# A helical minibinder against Prophage Lp1 protein 65

A lone tryptophan marks the binding site on Prophage Lp1 protein 65 from Carnobacterium, on a strand beside valines, loops and a helix rich in glutamine and glutamate. Every binding outcome and structure here comes from computation, and none has been measured.

Target sequence, possibly one domain of the protein: MDTVEANEALAQKKAESESKEKERIANEKLEAERKIAEEQKALEEKRIADEQARIAQEQEQQQAQTAAEVETGQGLIKGSESGIYHTPGSTYYDRTTNVVQWFNTIEEAVAAGYRAPKR

Starting binder, 67 residues: SRRAMKMTIRYLKFLNRIRAFLINMLRYLRRSGGDPRMIQMVRRMIQDTRADIRRAGRFLAALRAAQ

Predicted starting complex, target first:
């Protein structure tokens, strides 16, 4: 009787301790999952915001370029079929009649793969 | 290839004529007080055409580098 009651009490106390430990582990896991989910949400929000900022900047640059083209036209720098750009007043500018592209700046021409004339 | 370069050059010339036409149309609409919706549509067409020109220009540059 007394030995059986002592063993049952010990078993119940052990079961309670194991249950509390399982609850602590479960709570720690749930908290970790919440932190991971919150961090993933913050990264996704940042990714979306960065993409929206990039799009807005590109749109602003396109609008500025369009406004400049309305003011000045197509630009004065000629891009030839041979991949050479010619600026106004350069040796071959007036002779370059088979123009593929027009540019406002040398930087635009270079970005499009055009090179300076050898002279 | 030479055929691909020729076709790309022709396409670029066509796109640049379209861009010039659209720029002139936008100038006219702005000076005449044209419909704001039409003005916005022409602006978008210019931006789309310019994007096509950039893509075709990069393709042509790659073709030239491969020669």

The binder meets the target with two helices, and every mutation is in the binder.

## Methionine in place of Asp48

With methionine in place of Asp48, the candidate performs about level with the starting design in silico. Asp48, on the second helix, has no stable contact to lose. The methionine candidate's placement is uncertain, and the starting design stays.

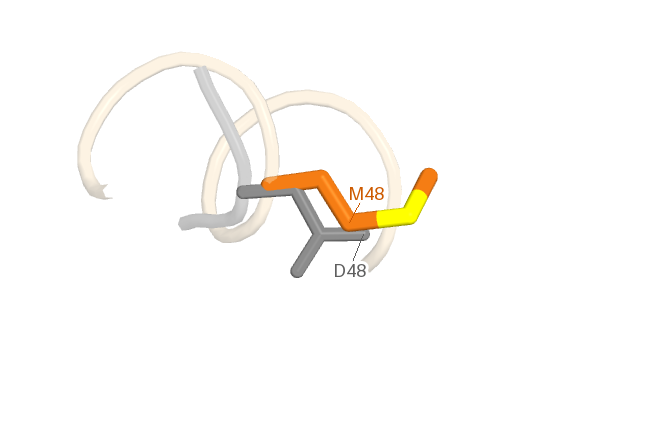
Methionine (orange) in place of Asp48 (gray), with no target residue (blue in the close-ups) near enough to draw. These views use one predicted model apiece and draw its polar contacts as dashes; only those that persist from model to model count as bonds in the text.

## Glutamate in place of Lys13, lysine in place of Ile46

Glutamate in place of Lys13, with lysine in place of Ile46, underperforms in silico. On the first helix, Lys13 forms a salt bridge with the target's Glu81, hydrogen-bonds to Asn98 and rests against Val100. On the second, Ile46 lies against the target's Thr66. No reliable pose emerges. Repulsion from Glu81 is plausible, but either mutation could be responsible.

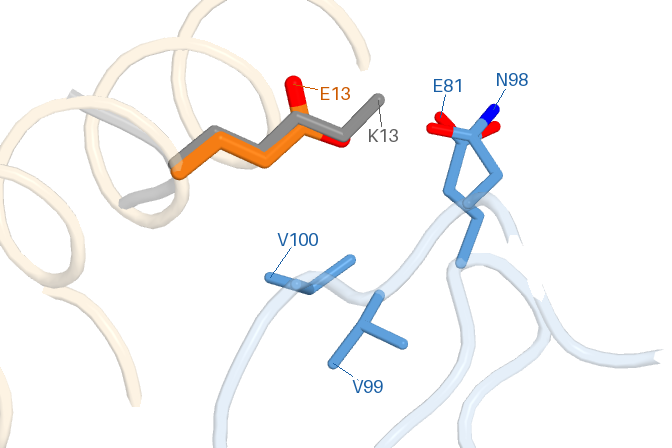
Glutamate in place of Lys13, overlaid on the earlier pose near the target's Glu81, Asn98 and Val100.

## Tryptophan in place of Gly57

The candidate with tryptophan in place of Gly57 underperforms in silico. This second-helix glycine just grazes the target's Gln101 and Ala112. The new pose is unresolved, though a large ring may not fit where the backbone passes so close.

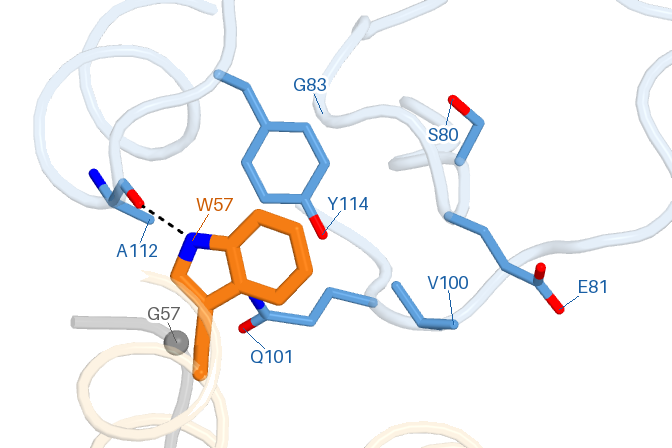
Tryptophan in place of Gly57, near the target's Glu81, Val100, Gln101, Ala112 and Tyr114.

## Tyrosine in place of Arg43

Tyrosine in place of Arg43 leaves performance in silico essentially unchanged. The arginine, on the second helix, has no lasting partner, whereas tyrosine hydrogen-bonds to the backbone of the target's Gln63 and leans on Thr66. The added contacts bring no clear predicted benefit, and the mutation is not kept.

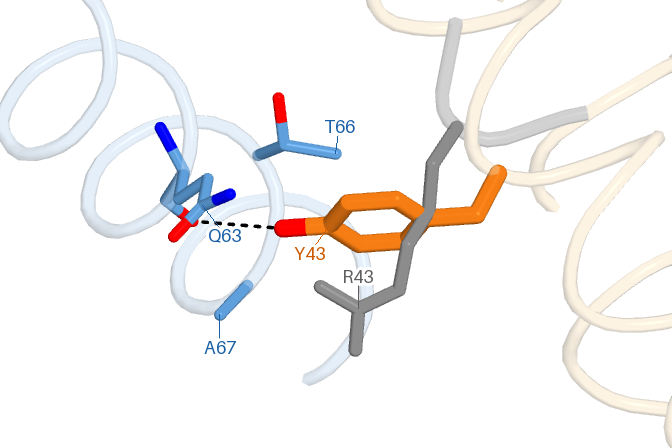
Tyrosine in place of Arg43, beside the target's Gln63, Thr66 and Ala67.

## Leucine in place of Arg27, valine in place of Ala61

Combining leucine in place of Arg27 with valine in place of Ala61 underperforms in silico. Arg27, on the first helix, hydrogen-bonds to the target's backbone at Val70 and Glu71, which a leucine side chain cannot do. Ala61, on the second, skims the target's Ala112 and Gly113, where valine may be crowded. The candidate cannot be placed reliably, and the two effects cannot be separated.

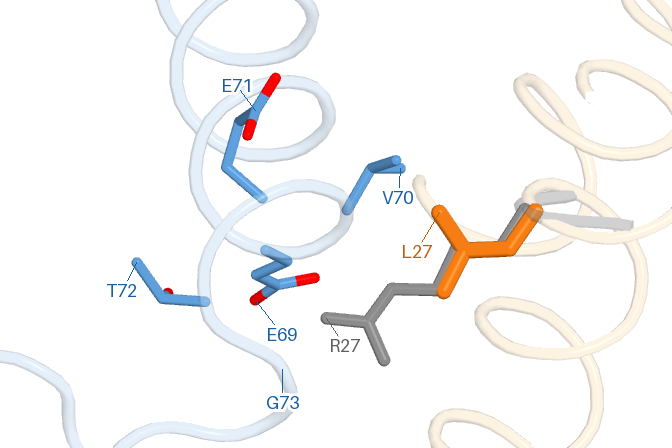
Leucine in place of Arg27, overlaid on the earlier pose near the target's Val70 and Glu71.

## Histidine in place of Asn16, glutamate in place of Arg50

A candidate carrying histidine in place of Asn16 and glutamate in place of Arg50 underperforms in silico. Asn16, on the first helix, hydrogen-bonds to the backbone of the target's Val100. Arg50, on the second, hydrogen-bonds to the target's Gln62 and Thr66 and pairs with Glu69. The new pose is uncertain. Histidine may miss the backbone bond, or glutamate may repel Glu69.

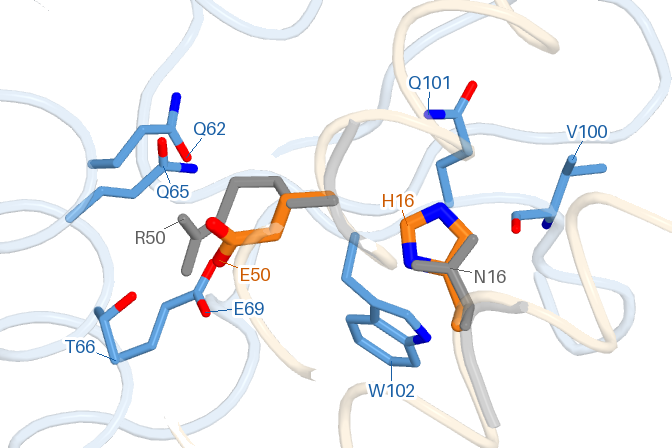
Glutamate in place of Arg50 and histidine in place of Asn16, overlaid on the earlier pose near the target's Gln62, Thr66, Glu69 and Val100.

## Phenylalanine in place of Arg19, serine in place of Ala61

Phenylalanine in place of Arg19, together with serine in place of Ala61, underperforms in silico. Arg19, on the first helix, makes a salt bridge to the target's Glu69 that an uncharged ring cannot reproduce, while Ala61 has only glancing contacts. Without a dependable pose, neither mutation can be singled out.

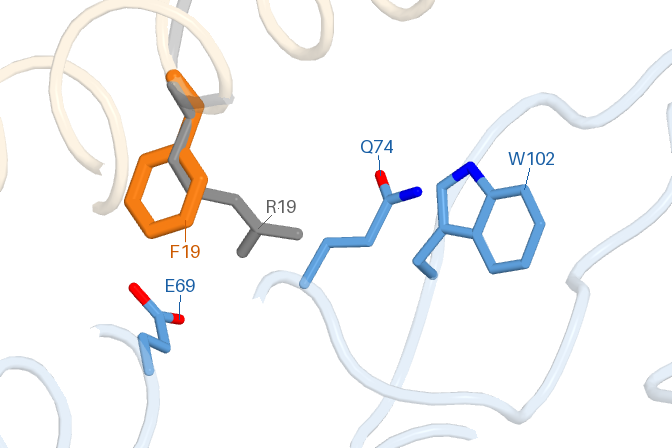
Phenylalanine in place of Arg19, overlaid on the earlier pose near the target's Glu69, Gln74 and Trp102.

## Isoleucine in place of Arg64

With isoleucine in place of Arg64, the binder underperforms in silico. Arg64, near the end of the second helix, hydrogen-bonds to the backbone of the target's Glu81. Isoleucine has no side-chain donor, which may explain the result, although its pose is unsettled.

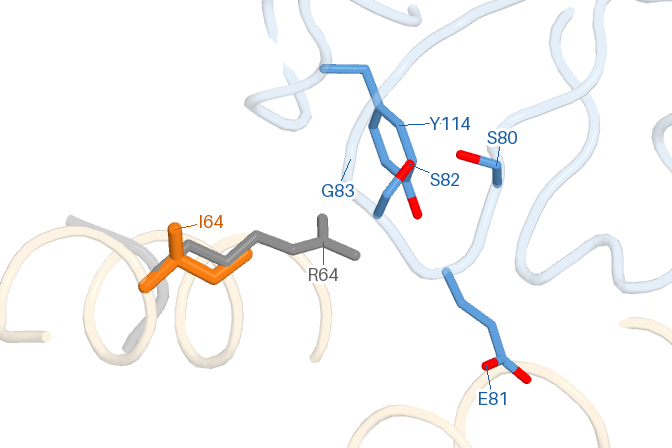
Isoleucine in place of Arg64, overlaid on the earlier pose near the target's Ser80, Glu81 and Tyr114.

## Glutamine in place of Arg64

Glutamine in place of Arg64 underperforms in silico too, again without a trustworthy pose. Glutamine can donate hydrogen bonds but is shorter and neutral, so the target's Glu81 loop seems to call for arginine's reach or charge. The starting design remains the best design so far.

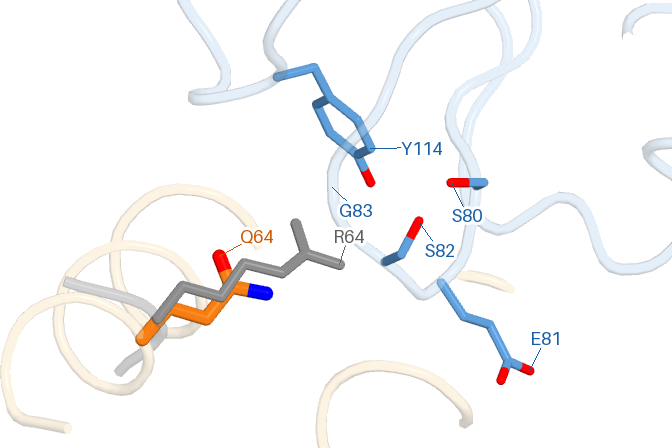
Glutamine in place of Arg64, overlaid on the earlier pose near the target's Ser80, Glu81 and Tyr114.

## Tryptophan in place of Gln40, asparagine in place of Arg50

The candidate with tryptophan in place of Gln40 and asparagine in place of Arg50 outperforms the starting design in silico. Neither glutamine nor tryptophan holds a steady contact from position 40, on the second helix. The binder shifts, and Asn50 trades arginine's contacts for a hydrogen bond to the backbone of the target's Thr72.

The binder's Asn16 gains a backbone bond to the target's Val99, while its Arg19 leaves Glu69 for Gln74. The benefit may come from this reseating, and neither mutation can be credited alone. Both enter the best design so far.

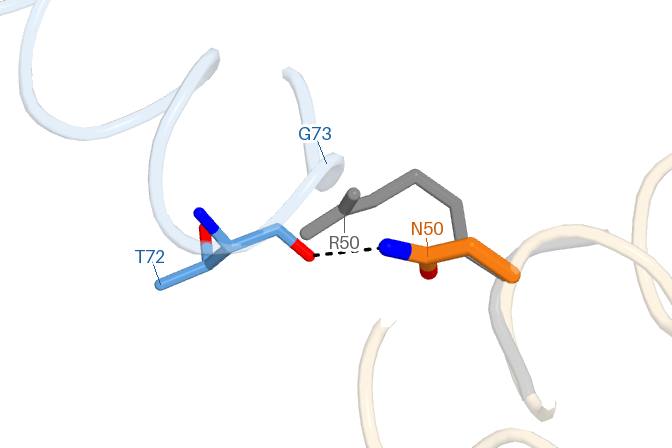
Asparagine in place of Arg50 near the target's Thr72 and Gly73, with the old binder overlaid on the new pose.

## Valine in place of Gln47

Valine in place of Gln47 outperforms the best design so far in silico. Gln47, on the second helix, has no stable partner in the current pose, whereas valine nestles against the target's Thr66 and Glu69. The binder moves again, giving up contacts with Thr72. Its Trp40 now meets the target's Gln63, and its Arg43 and Ile46 meet Val70. A compact nonpolar side chain probably lets the helices fit together closely. Val47 is carried forward.

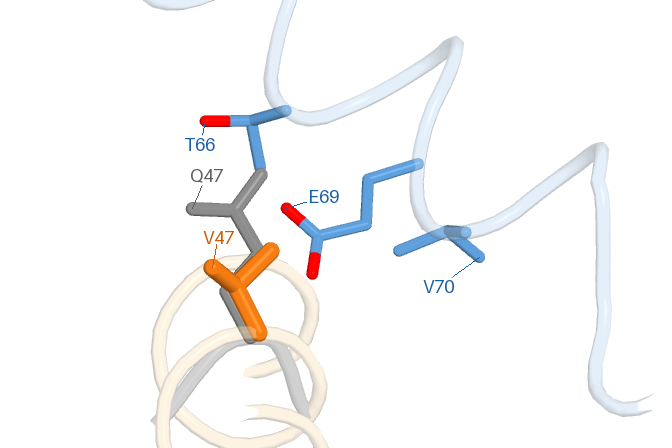
Valine in place of Gln47 near the target's Thr66, Glu69 and Val70, with the old binder overlaid on the new pose.

## Tyrosine in place of Arg43, alongside Val47

In this setting, tyrosine in place of Arg43 underperforms in silico. Arg43 now lies along the target's Ala67 and Val70, while tyrosine contacts Gln63 and Thr66. The binder's Trp40 loses Gln63, and its Val47 and Arg54 lose Glu69. A mutation that was neutral earlier seems costly once the arginine and its neighbours have contacts to give up.

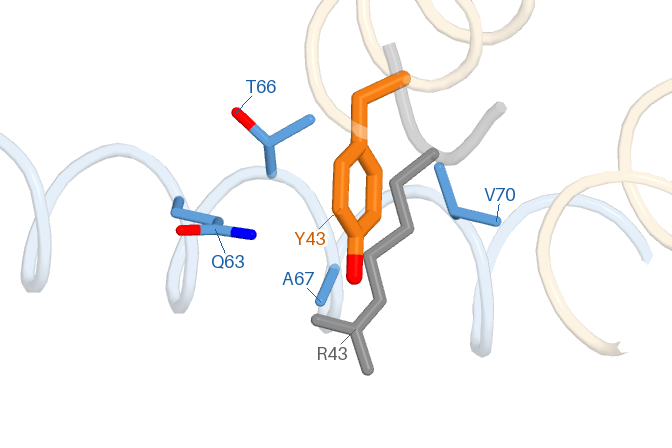
Tyrosine in place of Arg43, among the target's Gln63, Thr66, Ala67 and Val70.

## Phenylalanine in place of Arg30

The binder underperforms in silico with phenylalanine in place of Arg30. This first-helix arginine forms a salt bridge with the target's Glu71. The ring instead settles against Gln65 and Ala68 in a shifted pose, and the binder's Trp40, Arg43 and Val47 each lose contacts. The new packing apparently cannot repay those losses.

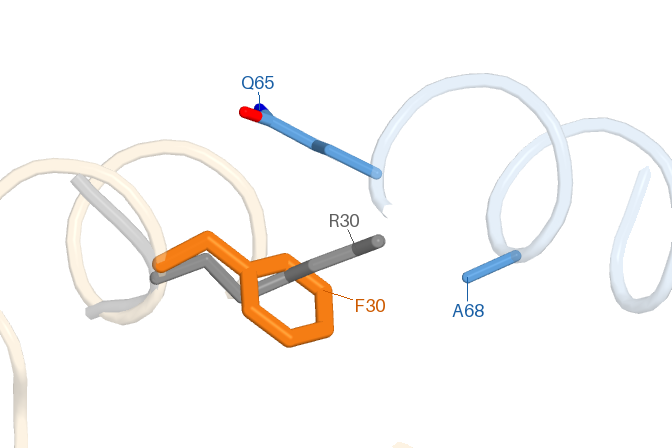
Phenylalanine in place of Arg30 near the target's Gln65 and Ala68, with the old binder overlaid on the new pose.

## Threonine in place of Lys13, alanine in place of Arg64

Threonine in place of Lys13, paired with alanine in place of Arg64, underperforms by a wide margin in silico. Lys13 pairs with the side chain of the target's Glu81, while Arg64 bonds to its backbone and now also to Tyr114. No credible pose results. Short, neutral replacements probably release this loop from both helices at once.

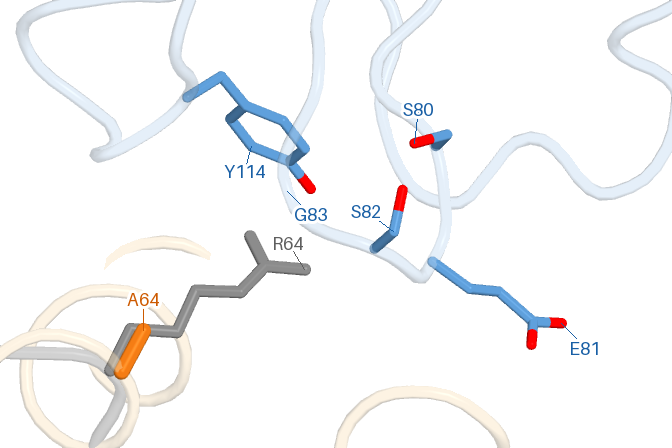
Alanine in place of Arg64, overlaid on the earlier pose near the target's Ser80, Glu81 and Tyr114.

## Tyrosine in place of Ile23

With tyrosine in place of Ile23, the candidate far outperforms the best design so far in silico. Ile23, on the first helix, now only brushes the target's Val70. Tyrosine both lies against that valine and hydrogen-bonds to its backbone, so a longer side chain with a polar tip appears to suit the gap. The binder's Arg44 also gains a hydrogen bond to the target's Thr66, and Arg64 gains one to the Ser80 backbone, though Ala61 leaves Ala112. Tyr23 is kept.

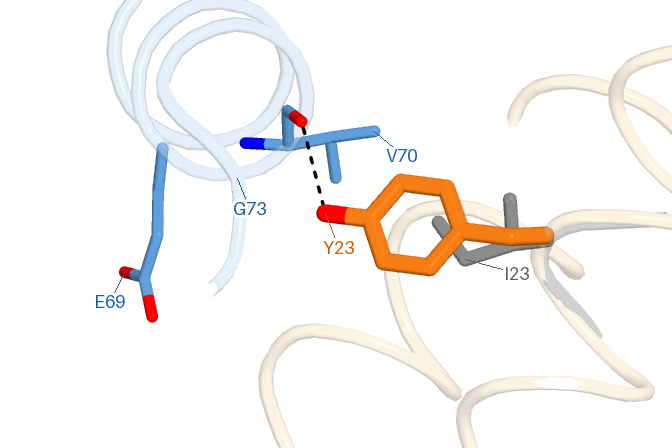
Tyrosine in place of Ile23, near the target's Glu69, Val70 and Gly73.

## Lysine in place of Ile9, tyrosine in place of Val47

Lysine in place of Ile9, plus tyrosine in place of Val47, underperforms heavily in silico. Ile9, on the first helix, covers the target's Glu81 and Val100, and Val47 fits against Thr66 and Glu69. The pose becomes unreliable. Charge beside Val100 or bulk between the helices could each be the cause.

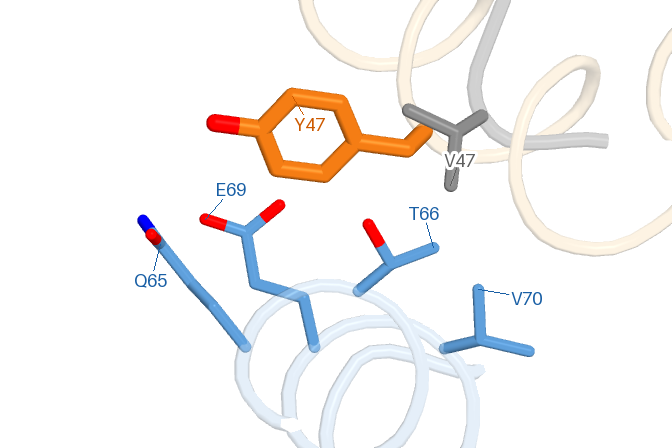
Tyrosine in place of Val47, near the target's Gln65, Thr66, Glu69 and Val70.

## Methionine in place of Asn16

Methionine in place of Asn16 underperforms markedly in silico. The asparagine hydrogen-bonds to the target's backbone at Val99 and Val100, whereas methionine makes only packing contacts, with Gln101 and Phe103. The binder's Ile9, Leu12 and Lys13 all lose contacts as well, suggesting that the small amide holds the first helix in register.

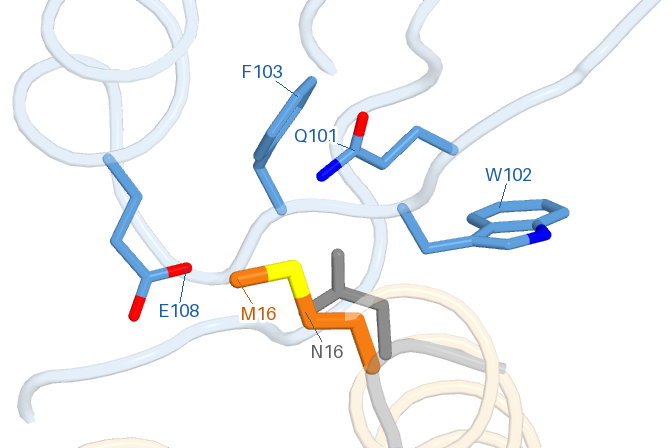
Methionine in place of Asn16 near the target's Gln101, Trp102 and Phe103, with the old binder overlaid on the new pose.

## Leucine in place of Lys13, aspartate in place of Gly57

The candidate with leucine in place of Lys13 and aspartate in place of Gly57 underperforms badly in silico. Leucine cannot keep the salt bridge to the target's Glu81, and aspartate adds size and charge where glycine skims Gln101. With the pose undetermined, either or both may matter.

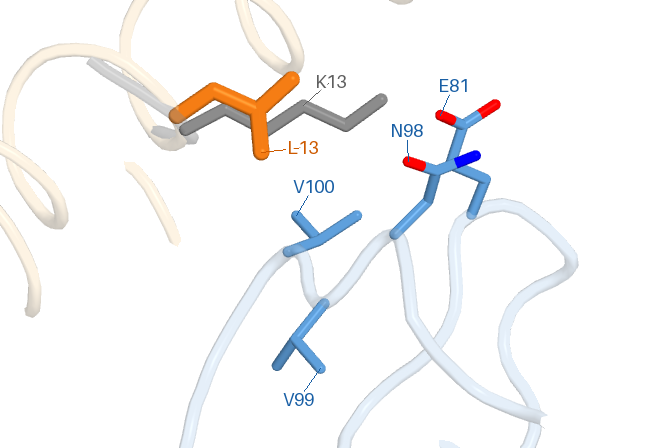
Leucine in place of Lys13, overlaid on the earlier pose near the target's Glu81, Asn98 and Val100.

## The resulting design

The best design overall carries Tyr23, Trp40, Val47 and Asn50. It far outperforms the starting design in silico, and its interface is predicted with confidence.

Final sequence: SRRAMKMTIRYLKFLNRIRAFLYNMLRYLRRSGGDPRMIWMVRRMIVDTNADIRRAGRFLAALRAAQ

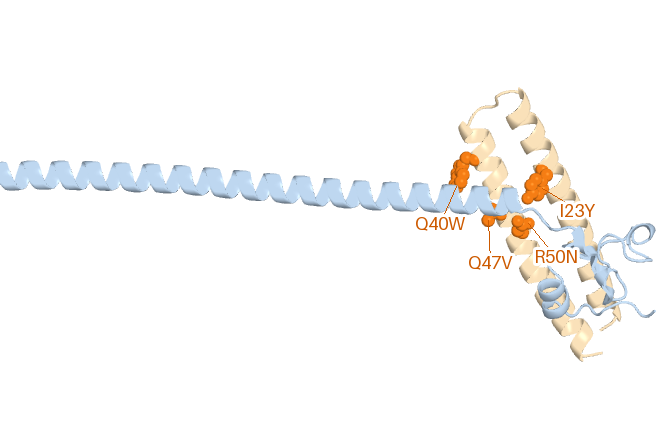
The final complex, with the target pale blue, the binder pale orange and the side chains that differ from the start as orange spheres.

## What this target wants from a binder

Around the target's strand and Glu81 loop, the predictions favor a small amide at binder position 16, bonding to the Val99 and Val100 backbone, and arginine at 64, reaching Ser80, Glu81 and Tyr114. The binder's Lys13 supplies a salt bridge, and its Ile9 and Leu12 give nonpolar cover to the target's Val100. Support for these is less direct, since positions 9 and 13 change only in paired mutations and 12 is untested.

Along the target's helix, the predictions favor tyrosine at binder position 23 against Val70, compact valine at 47, and arginines at 30 and 43. The binder's Trp40 and Asn50 are supported as a pair, and in the final model they meet the target's Gln63 and Glu69, with the binder's Arg54 also pairing with Glu69.

The predictions argue against bulk at binder position 57, aromatic rings at 30 or, in the final pose, 43, and giving up the hydrogen bonds at 16 and 64 or the positive charges around the target's Glu81.